Our target is an anti-sigma factor antagonist from Coriobacteriia, or possibly one domain of it. The site is a largely acidic helix, together with the loop that follows it and a neighboring strand that offers some hydrophobic surface.

Here is the target: MDVNIAVDYFGGEAVLKLGGHLNTNTAADLEEALEPVFERTNKVVLDFADLEYLSSAGLRVLVATQKRVTAAEGALRIVNASDDIREVFDITGLIDVFDVE

And here is the starting binder, a nanobody: QVQLQESGGGLVQPGGSLRLSCAASGYDSGIKVMNWVRQAPGEGREWVSGISAKGKYSYYADSVKGRFTIARDNVKNTLYLLMDSLKSDDTAVYYCARPGEGDTGPGRYSYWGQGTQVTVSS

In silico complex, binder last:
């Protein structure tokens, strides 16, 4: 299972559109895609419109991303999360950690 | 402890091509995110392109998208910038740069090369 990551930059923000599965095998792809992003901006939007699946490994990468953005005095927003993904955030208590719009 | 050395700059005509190289050496020269940054005379530094440590993800400033290509060879520990369709606005000193341990936020690079001059003029 693969993750597709497309990145665009708008108004000083990086928008990463995630598609497919964010799991143990693909969490490293998100970490790697973010490496050059943080060289350009500390304002990150993750667009989950096409994201089909999010595992515990994927959640750990999202938490690490939030910590990195916070350390850079920036902001992380998650947009277009499905109801299933929002439920995962609720169950894990992460809905209060992430800015889910 | 990391040393970066750019090469490949020069004088070219508009529409020409150049390939810049950046050789990395020294302690803590491990595989890290790498960037090209340029500075035109009298201007601030402008981020040009960046590439992930393993080279799978690369991104470009809008001003160079479609004309420049960043690449790396992690066996040779060398970063490249392939520059096509050069314009006079591309005239600048080009630097390779990377973060050090503890660097956070955009433009926070502990390691810089000395730069290589690219001049695009008729």
């Amino acid at each position: 299972m693969d993750v597709n990551i497309a990145v665009d930059y708008f108004g000083g923000e990086a928008v990463l559109k995630l598609g497919g599965h964010l799991n143990t095998n693909t969490a490293a792809d998100l970490e790697e895609a973010l490496e050059p992003v943080f060289e350009r901006t500390n304002k990150v939007v993750l667009d989950f419109a096409d994201l089909e699946y999010l595992s515990s490994a994927g959640l750990r990468v999202l938490v690490a991303t939030q910590k990195r953005v916070t350390a850079a005095e920036g902001a992380l927003r998650i947009v277009n999360a499905s109801d299933d993904i929002r439920e995962v955030f609720d169950i894990t208590g992460l809905i209060d950690v992430f800015d889910v719009e | 402890q990391v040393q970066l050395q750019e090469s490949g700059g020069g004088l070219v005509q508009p529409g020409g091509s150049l390939r810049l190289s950046c050789a990395a050496s020294g302690y803590d020269s491990g595989i890290k995110v790498m960037n090209w940054v340029r500075q035109a005379p009298g201007e601030g530094r402008e981020w040009v392109s960046g590439i992930s440590a393993k080279g799978k993800y690369s991104y470009y400033a809008d001003s160079v998208k479609g004309r420049f290509t960043i690449a790396r060879d992690n066996v040779k520990n060398t970063l490249y910038l392939l520059m096509d369709s050069l314009k006079s606005d591309d005239t600048a000193v080009y630097y390779c740069a990377r973060p050090g341990e503890g660097d956070t936020g955009p433009g926070r690079y502990s390691y810089w090369g000395q730069g290589t001059q690219v001049t695009v003029s008729s």

Numbering runs sequentially along each chain, with no antibody scheme. All the structures are models, so every effect on binding is a prediction rather than a measurement.

At the start, the nanobody's CDR2 loop gathers around target Glu32 and lays two tyrosines across the helix and strand. CDR1 and CDR3 meet the end of the helix, around target Glu39. Each step makes two changes to the best design so far, which we call the template. Changes are always in the binder.

## Step 1: Positions 52 and 57

We begin with Ser52Lys and Tyr57Arg, and computed binding goes down sharply. In CDR2, Ser52 hydrogen-bonds to target Glu32 and rests against Pro36, while the binder's Tyr57 covers target Ile5, Asp29, Glu32 and Ala33. Positive charges might seem a natural match for an acidic helix, but here they replace a compact hydrogen-bond donor and a broad ring. The variant has no reliable placement, and we keep the template.

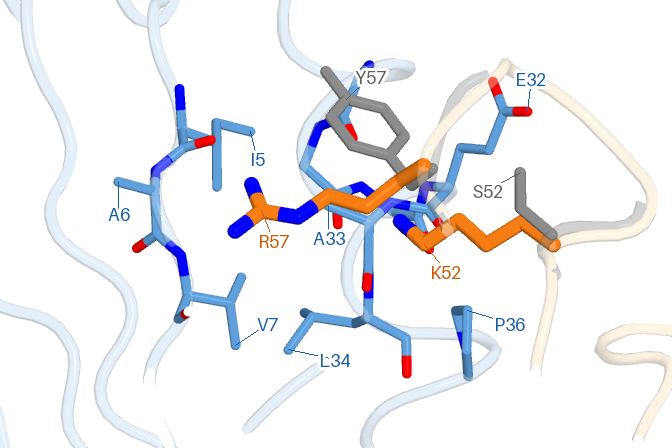
Ser52Lys and Tyr57Arg overlaid on the earlier pose, with old side chains gray, new ones orange, and target residues, including Ile5, Glu32 and Pro36, blue. Only one of the repeated predictions is pictured each time, with dashes for its possible hydrogen bonds; the discussion ignores those that don't recur across predictions.

## Step 2: Positions 51 and 59

With Ile51Gln and Tyr59Phe, the design underperforms badly in silico. Ile51 only grazes target Pro36. Tyr59 sits against target Val7, Tyr9, Ala33, Pro36 and Val37, and hydrogen-bonds to the Ala33 backbone. Phenylalanine lacks the hydroxyl for that bond, a plausible cost, though we have no dependable model of the new complex.

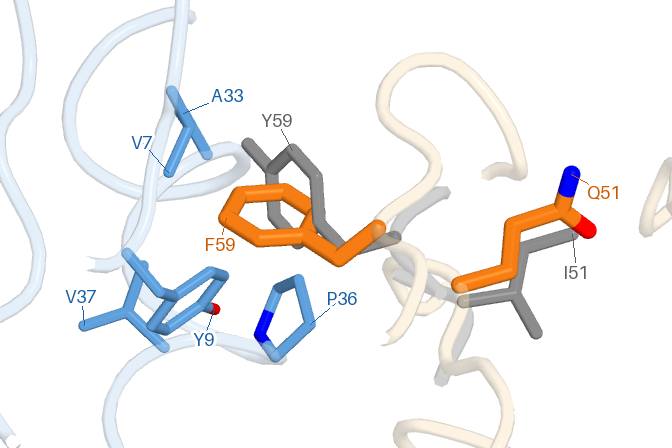
Ile51Gln and Tyr59Phe beside target Val7, Tyr9, Ala33, Pro36 and Val37.

## Step 3: Positions 52 and 99

Next, Ser52Lys is paired with Pro99Asn, and computed binding goes far down. The template's Pro99, in CDR3, leans on target Glu39. Where the variant sits is uncertain, but it shares Lys52 with step 1, suggesting that lysine may be too long for the space beside target Glu32 and Pro36.

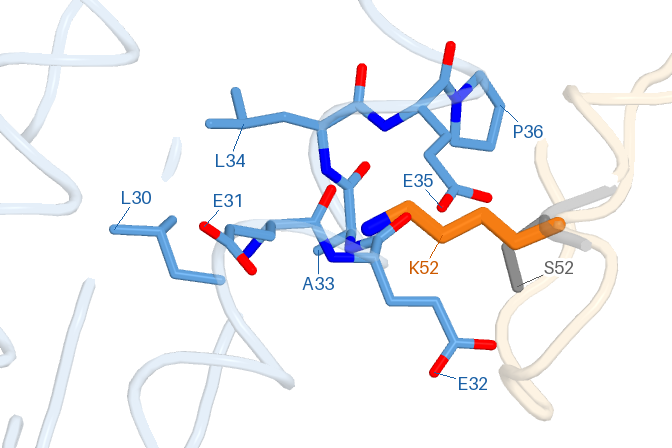
Ser52Lys superimposed on the earlier pose, along target residues Leu30 to Pro36.

## Step 4: Positions 33 and 57

Val33Leu and Tyr57Thr underperform in silico by a wide margin. Val33, in CDR1, nestles against target Glu35, Pro36 and Glu39. Leucine could crowd that spot, while threonine probably cannot span the surface that Tyr57 covers. No convincing complex emerges to separate these explanations.

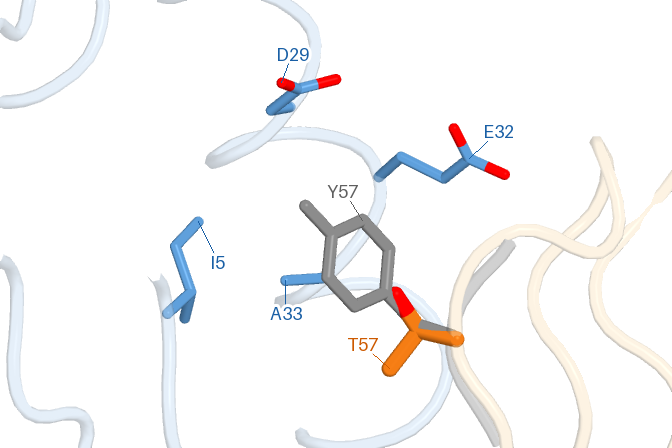
Tyr57Thr placed on the earlier pose, near target Ile5, Asp29, Glu32 and Ala33.

## Step 5: Positions 54 and 57

Now come Lys54Ser and Tyr57Phe, and computed binding goes up. Ser54 retains the backbone hydrogen bond to target Glu32 and trades lysine's packing for a side-chain hydrogen bond. Phe57 covers the same residues as tyrosine, so the ring appears sufficient there.

There are losses too: binder Ala53 and Lys56 give up backbone bonds to target Glu35 and Glu32, respectively, and Tyr59 slips off target Val37. The new hydroxyl bond may outweigh these, although either change could be responsible. Both enter the template.

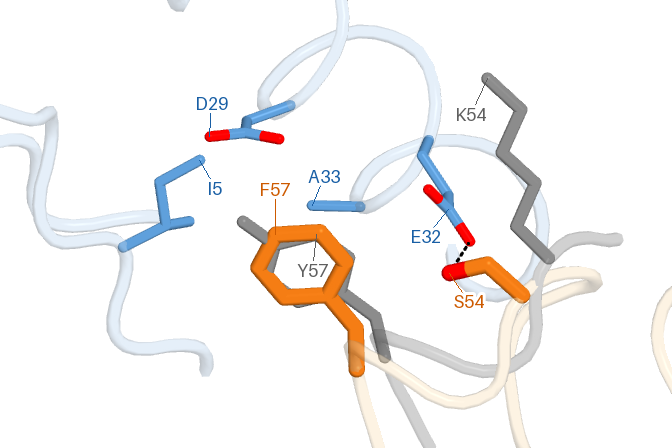
Lys54Ser and Tyr57Phe with target Ile5, Asp29, Glu32 and Ala33.

## Step 6: Positions 52 and 105

Ser52Arg with Gly105Ala sends computed binding steeply down. Gly105 only brushes target Phe38 and Glu39, though its flexibility could matter to CDR3. Arginine puts another long side chain where serine fits against target Glu32 and Pro36. Crowding is a reasonable guess, but the variant cannot be placed with confidence.

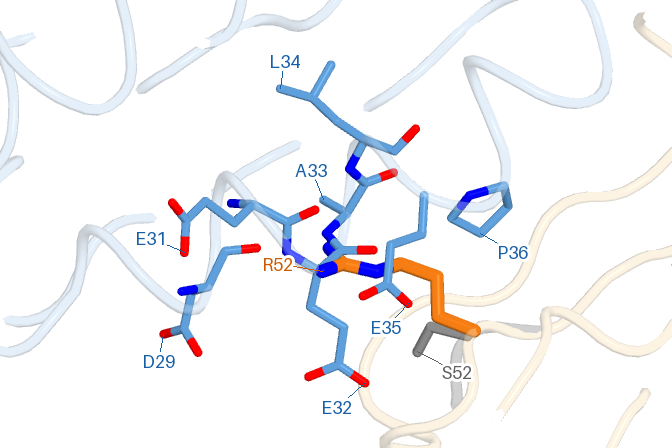
Ser52Arg overlaid on the earlier pose, near target Glu32, Glu35 and Pro36.

## Step 7: Positions 52 and 106

The variant carrying Ser52Phe and Pro106Asp greatly underperforms in silico. Phenylalanine adds bulk and cannot make serine's bond to target Glu32. Aspartate replaces a rigid ring lying against target Arg40 and Thr41, and brings negative charge toward an acidic site. Either could explain why no clear binding geometry appears.

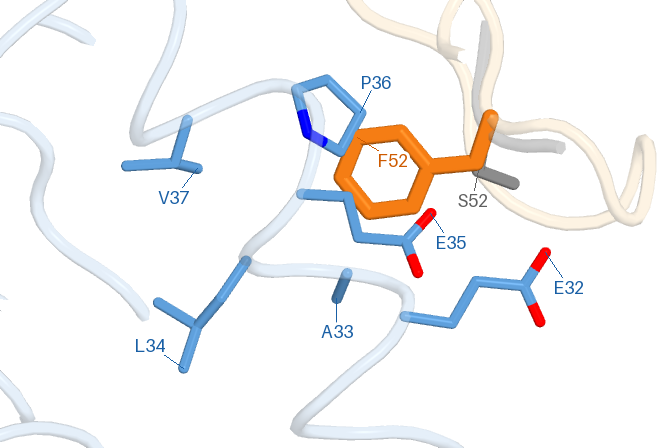
Ser52Phe set on the earlier pose, along target residues Glu32 to Val37.

## Step 8: Positions 29 and 101

With Ser29Ala and Glu101Pro, the design outperforms the template in silico. Neither binder position holds a steady contact before or after, so contacts do not explain this. Proline might stiffen CDR3, or removing a glutamate might ease repulsion from the target. We carry both changes forward.

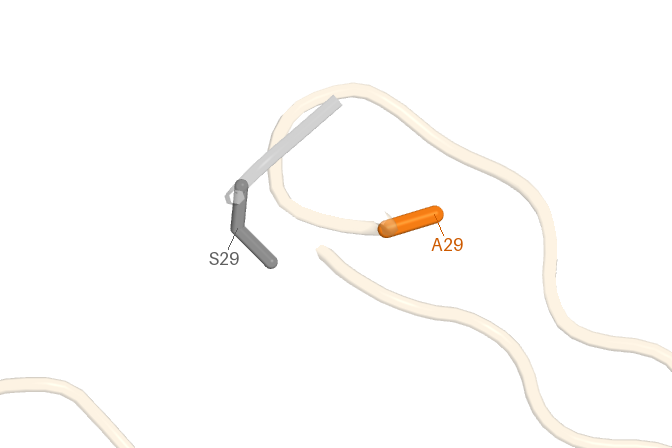
Ser29Ala, with the old binder superimposed on the new pose and no target residue near enough to draw.

## Step 9: Positions 59 and 107

Tyr59Phe returns alongside Gly107Phe, and computed binding goes down heavily. Again we remove the hydroxyl that reaches the backbone of target Ala33. Gly107 makes a backbone-to-backbone hydrogen bond with target Glu39, a close approach that a large ring might disturb. The new geometry is too uncertain to check either idea.

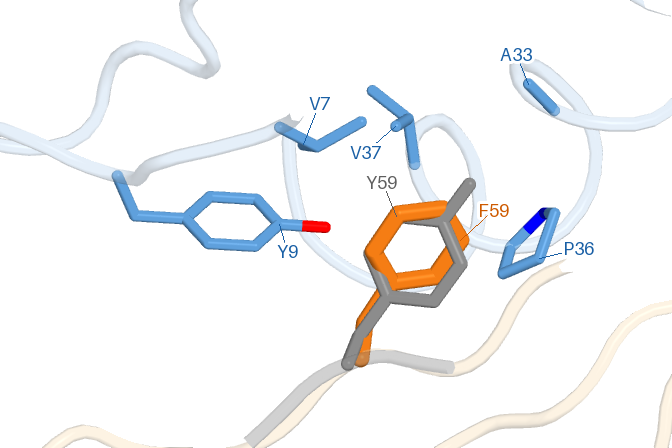
Tyr59Phe among target Val7, Tyr9, Ala33, Pro36 and Val37.

## Step 10: Positions 54 and 107

Ser54Arg and Gly107Asn leave computed binding about level. Arg54 exchanges serine's side-chain hydrogen bond for packing and a salt bridge with target Glu32, and binder Lys56 regains its backbone bond there. Asn107 preserves the backbone bond to target Glu39 and adds a hydrogen bond to Arg40, so glycine is not essential. Perhaps the cost of ordering and desolvating these side chains cancels their extra contacts. The template stays.

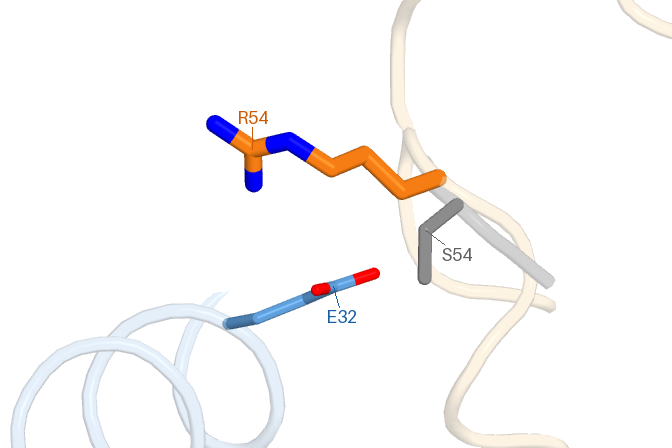
Ser54Arg next to target Glu32.

## Step 11: Positions 53 and 109

Ala53Gly and Tyr109Phe together underperform in silico. Position 53 hardly meets target Glu32 in either form, and Phe109 actually lies more fully against target Glu39 than tyrosine does. The contacts offer no clear reason for the decline, though glycine may loosen CDR2.

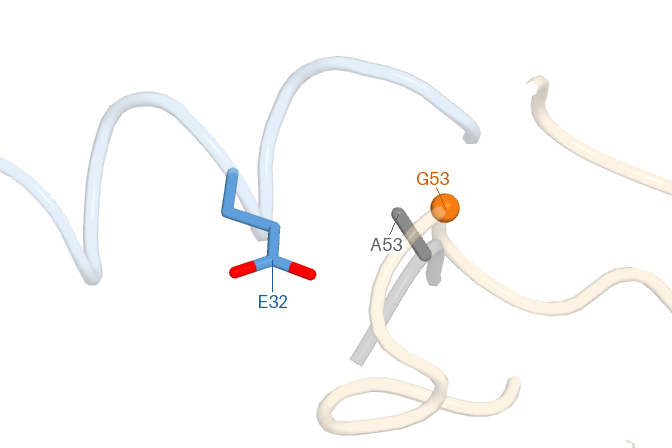
Ala53Gly beside target Glu32.

## Step 12: Positions 59 and 109

When Tyr59Phe is combined with Tyr109Leu, computed binding goes far down. Tyr109 only skims target Glu39 in this template, whereas Tyr59 bonds to the backbone of target Ala33. All three variants with Phe59 so far lack a trustworthy placement. That points toward the hydroxyl, although a second change accompanies its removal each time.

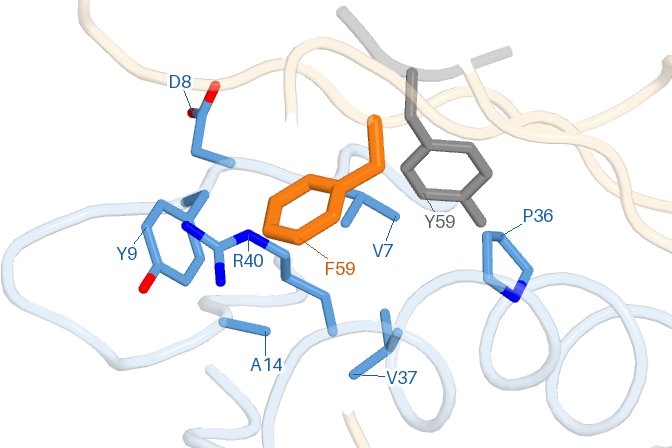
Tyr59Phe with target residues including Val7, Tyr9, Pro36 and Arg40.

## Step 13: Positions 54 and 57

Ser54Lys and Phe57Tyr restore two starting residues, and the design underperforms in silico. Binder Ala53, Gly55 and Lys56 all recover backbone bonds to the helix, and the ring at 57 keeps its partners. But position 54 loses its side-chain hydrogen bond to target Glu32. This agrees with step 5, and shows that more hydrogen bonds need not mean better predicted binding.

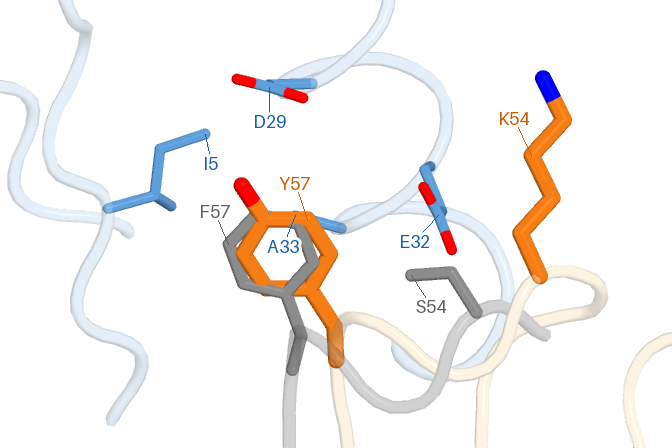
Ser54Lys and Phe57Tyr against target Ile5, Asp29, Glu32 and Ala33.

## Step 14: Positions 54 and 99

With Ser54Thr and Pro99Arg, computed binding goes up. Thr54 keeps both the backbone and side-chain bonds to target Glu32 and adds packing. Arg99 still lies against target Glu39 and now forms a salt bridge with it, while binder Tyr109 settles onto the same glutamate. Each change seems to build on an existing contact without sacrificing it, and both join the template.

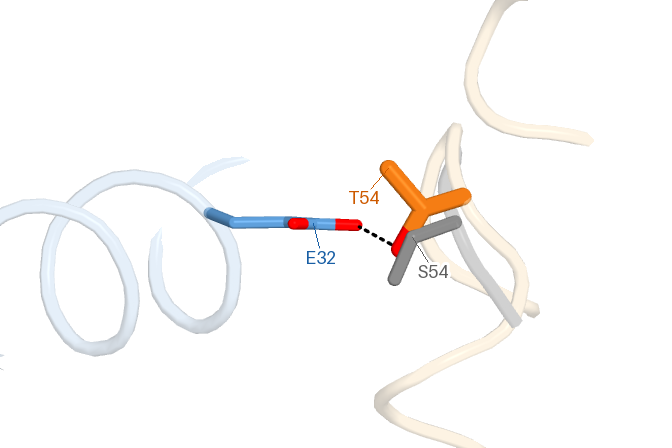
Ser54Thr alongside target Glu32.

## Step 15: Positions 53 and 106

Ala53Gln and Pro106Lys roughly match the template in silico. Gln53 reaches target Glu35, but Lys106 holds only target Arg40, letting go of Thr41. Binder Lys56 and Tyr59 also lose their packing against target Asp29 and Ala33, respectively. Gains and losses appear to balance, and neither change is kept.

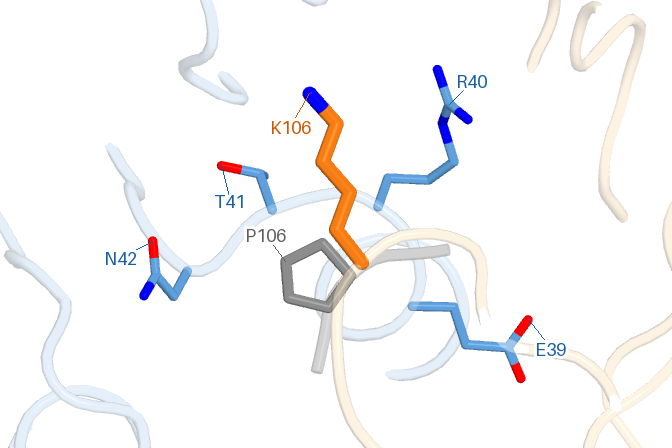
Pro106Lys near target Glu39, Arg40, Thr41 and Asn42.

## Step 16: Positions 51 and 109

Ile51Asn and Tyr109Asn take computed binding down. Position 51 remains at the fringe of target Pro36. Asn109 scarcely reaches target Glu39, where the tyrosine ring rests in the template, and binder Tyr59 loses its packing on target Ala33. The missing ring is one likely cost; replacing a hydrophobic isoleucine might also unsettle the base of CDR2.

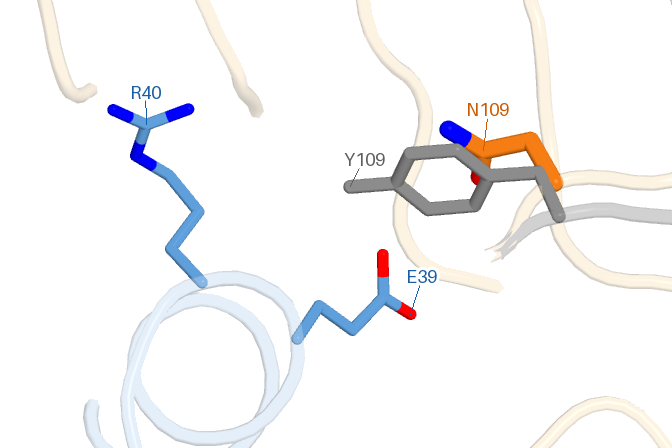
Tyr109Asn beside target Glu39 and Arg40.

## Step 17: Positions 54 and 58

After Thr54Ser and Ser58Ala, computed binding is essentially unchanged. Ser54 maintains the hydrogen bonds to target Glu32 without threonine's packing, position 58 makes no lasting contact, and binder Lys56 stops packing against target Asp29. Threonine's methyl group therefore seems to matter little, hinting that Arg99 contributes more in step 14. We keep the template.

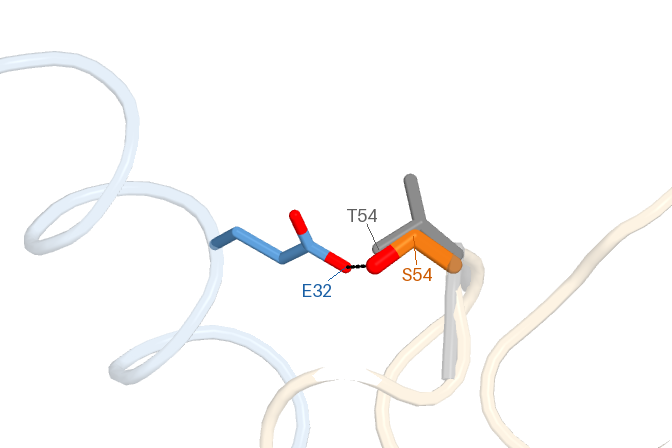
Thr54Ser with target Glu32.

## Step 18: Positions 33 and 54

Val33Tyr and Thr54Tyr underperform severely in silico. Both original residues are compact and close to the helix, Val33 against target Glu35, Pro36 and Glu39, and Thr54 bonded to target Glu32. No reliable complex is predicted. Since position 54 accommodates arginine in step 10, the trouble may be the rigid ring there, or crowding at 33.

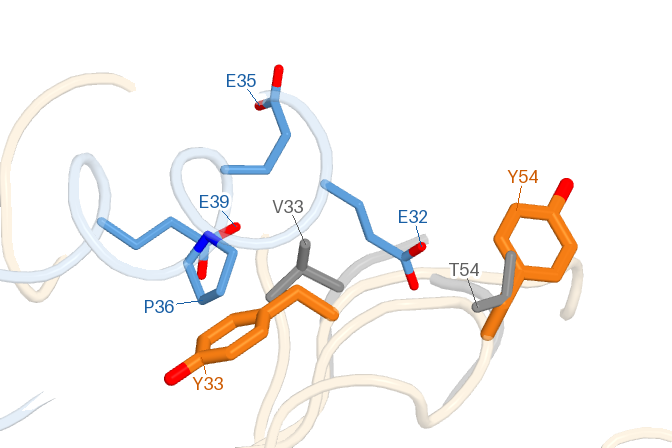
Val33Tyr and Thr54Tyr near target Glu32, Glu35, Pro36 and Glu39.

## Step 19: Positions 106 and 109

With Pro106Arg and Tyr109Lys, computed binding goes down sharply. The template's proline rests on target Arg40 and Thr41, and its tyrosine on target Glu39; neither replacement keeps a stable contact. Binder Gly107 also loses its backbone bond to target Glu39. This stretch of CDR3 seems to peel away, perhaps through lost rigidity or repulsion from target Arg40.

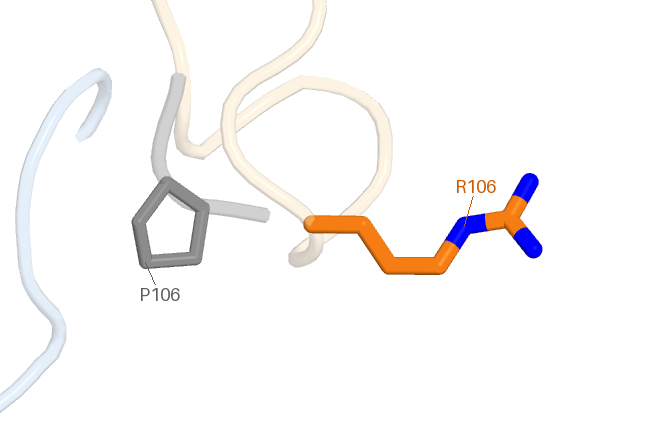
Pro106Arg, with the old binder overlaid on the new pose and no target residue within drawing range.

## What the target wants

The best design is the template from step 14: QVQLQESGGGLVQPGGSLRLSCAASGYDAGIKVMNWVRQAPGEGREWVSGISATGKFSYYADSVKGRFTIARDNVKNTLYLLMDSLKSDDTAVYYCARRGPGDTGPGRYSYWGQGTQVTVSS

It carries Ser29Ala, Lys54Thr, Tyr57Phe, Pro99Arg and Glu101Pro, and far outperforms the start in silico. Its confidently modeled interface extends into the framework, where Trp47 lies against target Tyr9 and Arg40, and Lys65 forms a salt bridge with target Asp8.

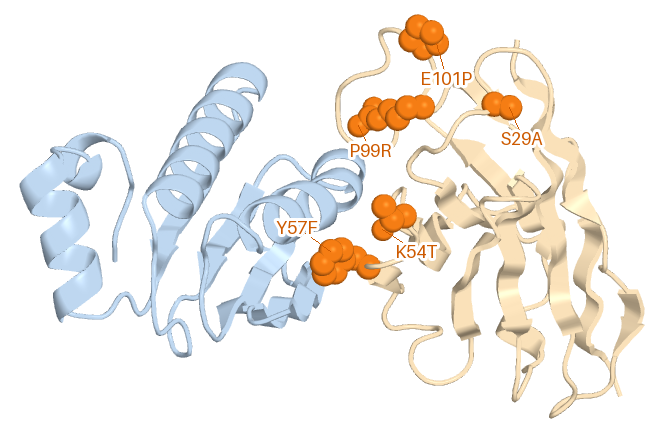
The whole final complex, with the target pale blue, the binder pale orange, and side chains that differ from the start as orange spheres.

Because the changes come in pairs, preferences at single positions remain inferences. Around target Glu32, the predictions favor small hydroxyl side chains: serine at binder position 52, and serine or threonine at 54. Across the helix and strand, they favor aromatic rings, with phenylalanine sufficient at 57 and tyrosine at 59 to reach the backbone of target Ala33.

Around target Glu39, they favor a binder with compact Val33, Arg99 for the salt bridge, Tyr109 for packing, and a CDR3 shape that preserves the backbone bond from 107. Ala29 and Pro101 are favored as a pair, despite making no steady contact.

The things to avoid are bulk at 33 or 52, loss of the hydroxyl at 59, and loss of the rings at 57 and 109. Acidic as this site is, the predictions favor added positive charge only where it reaches a partner and leaves the surrounding fit intact.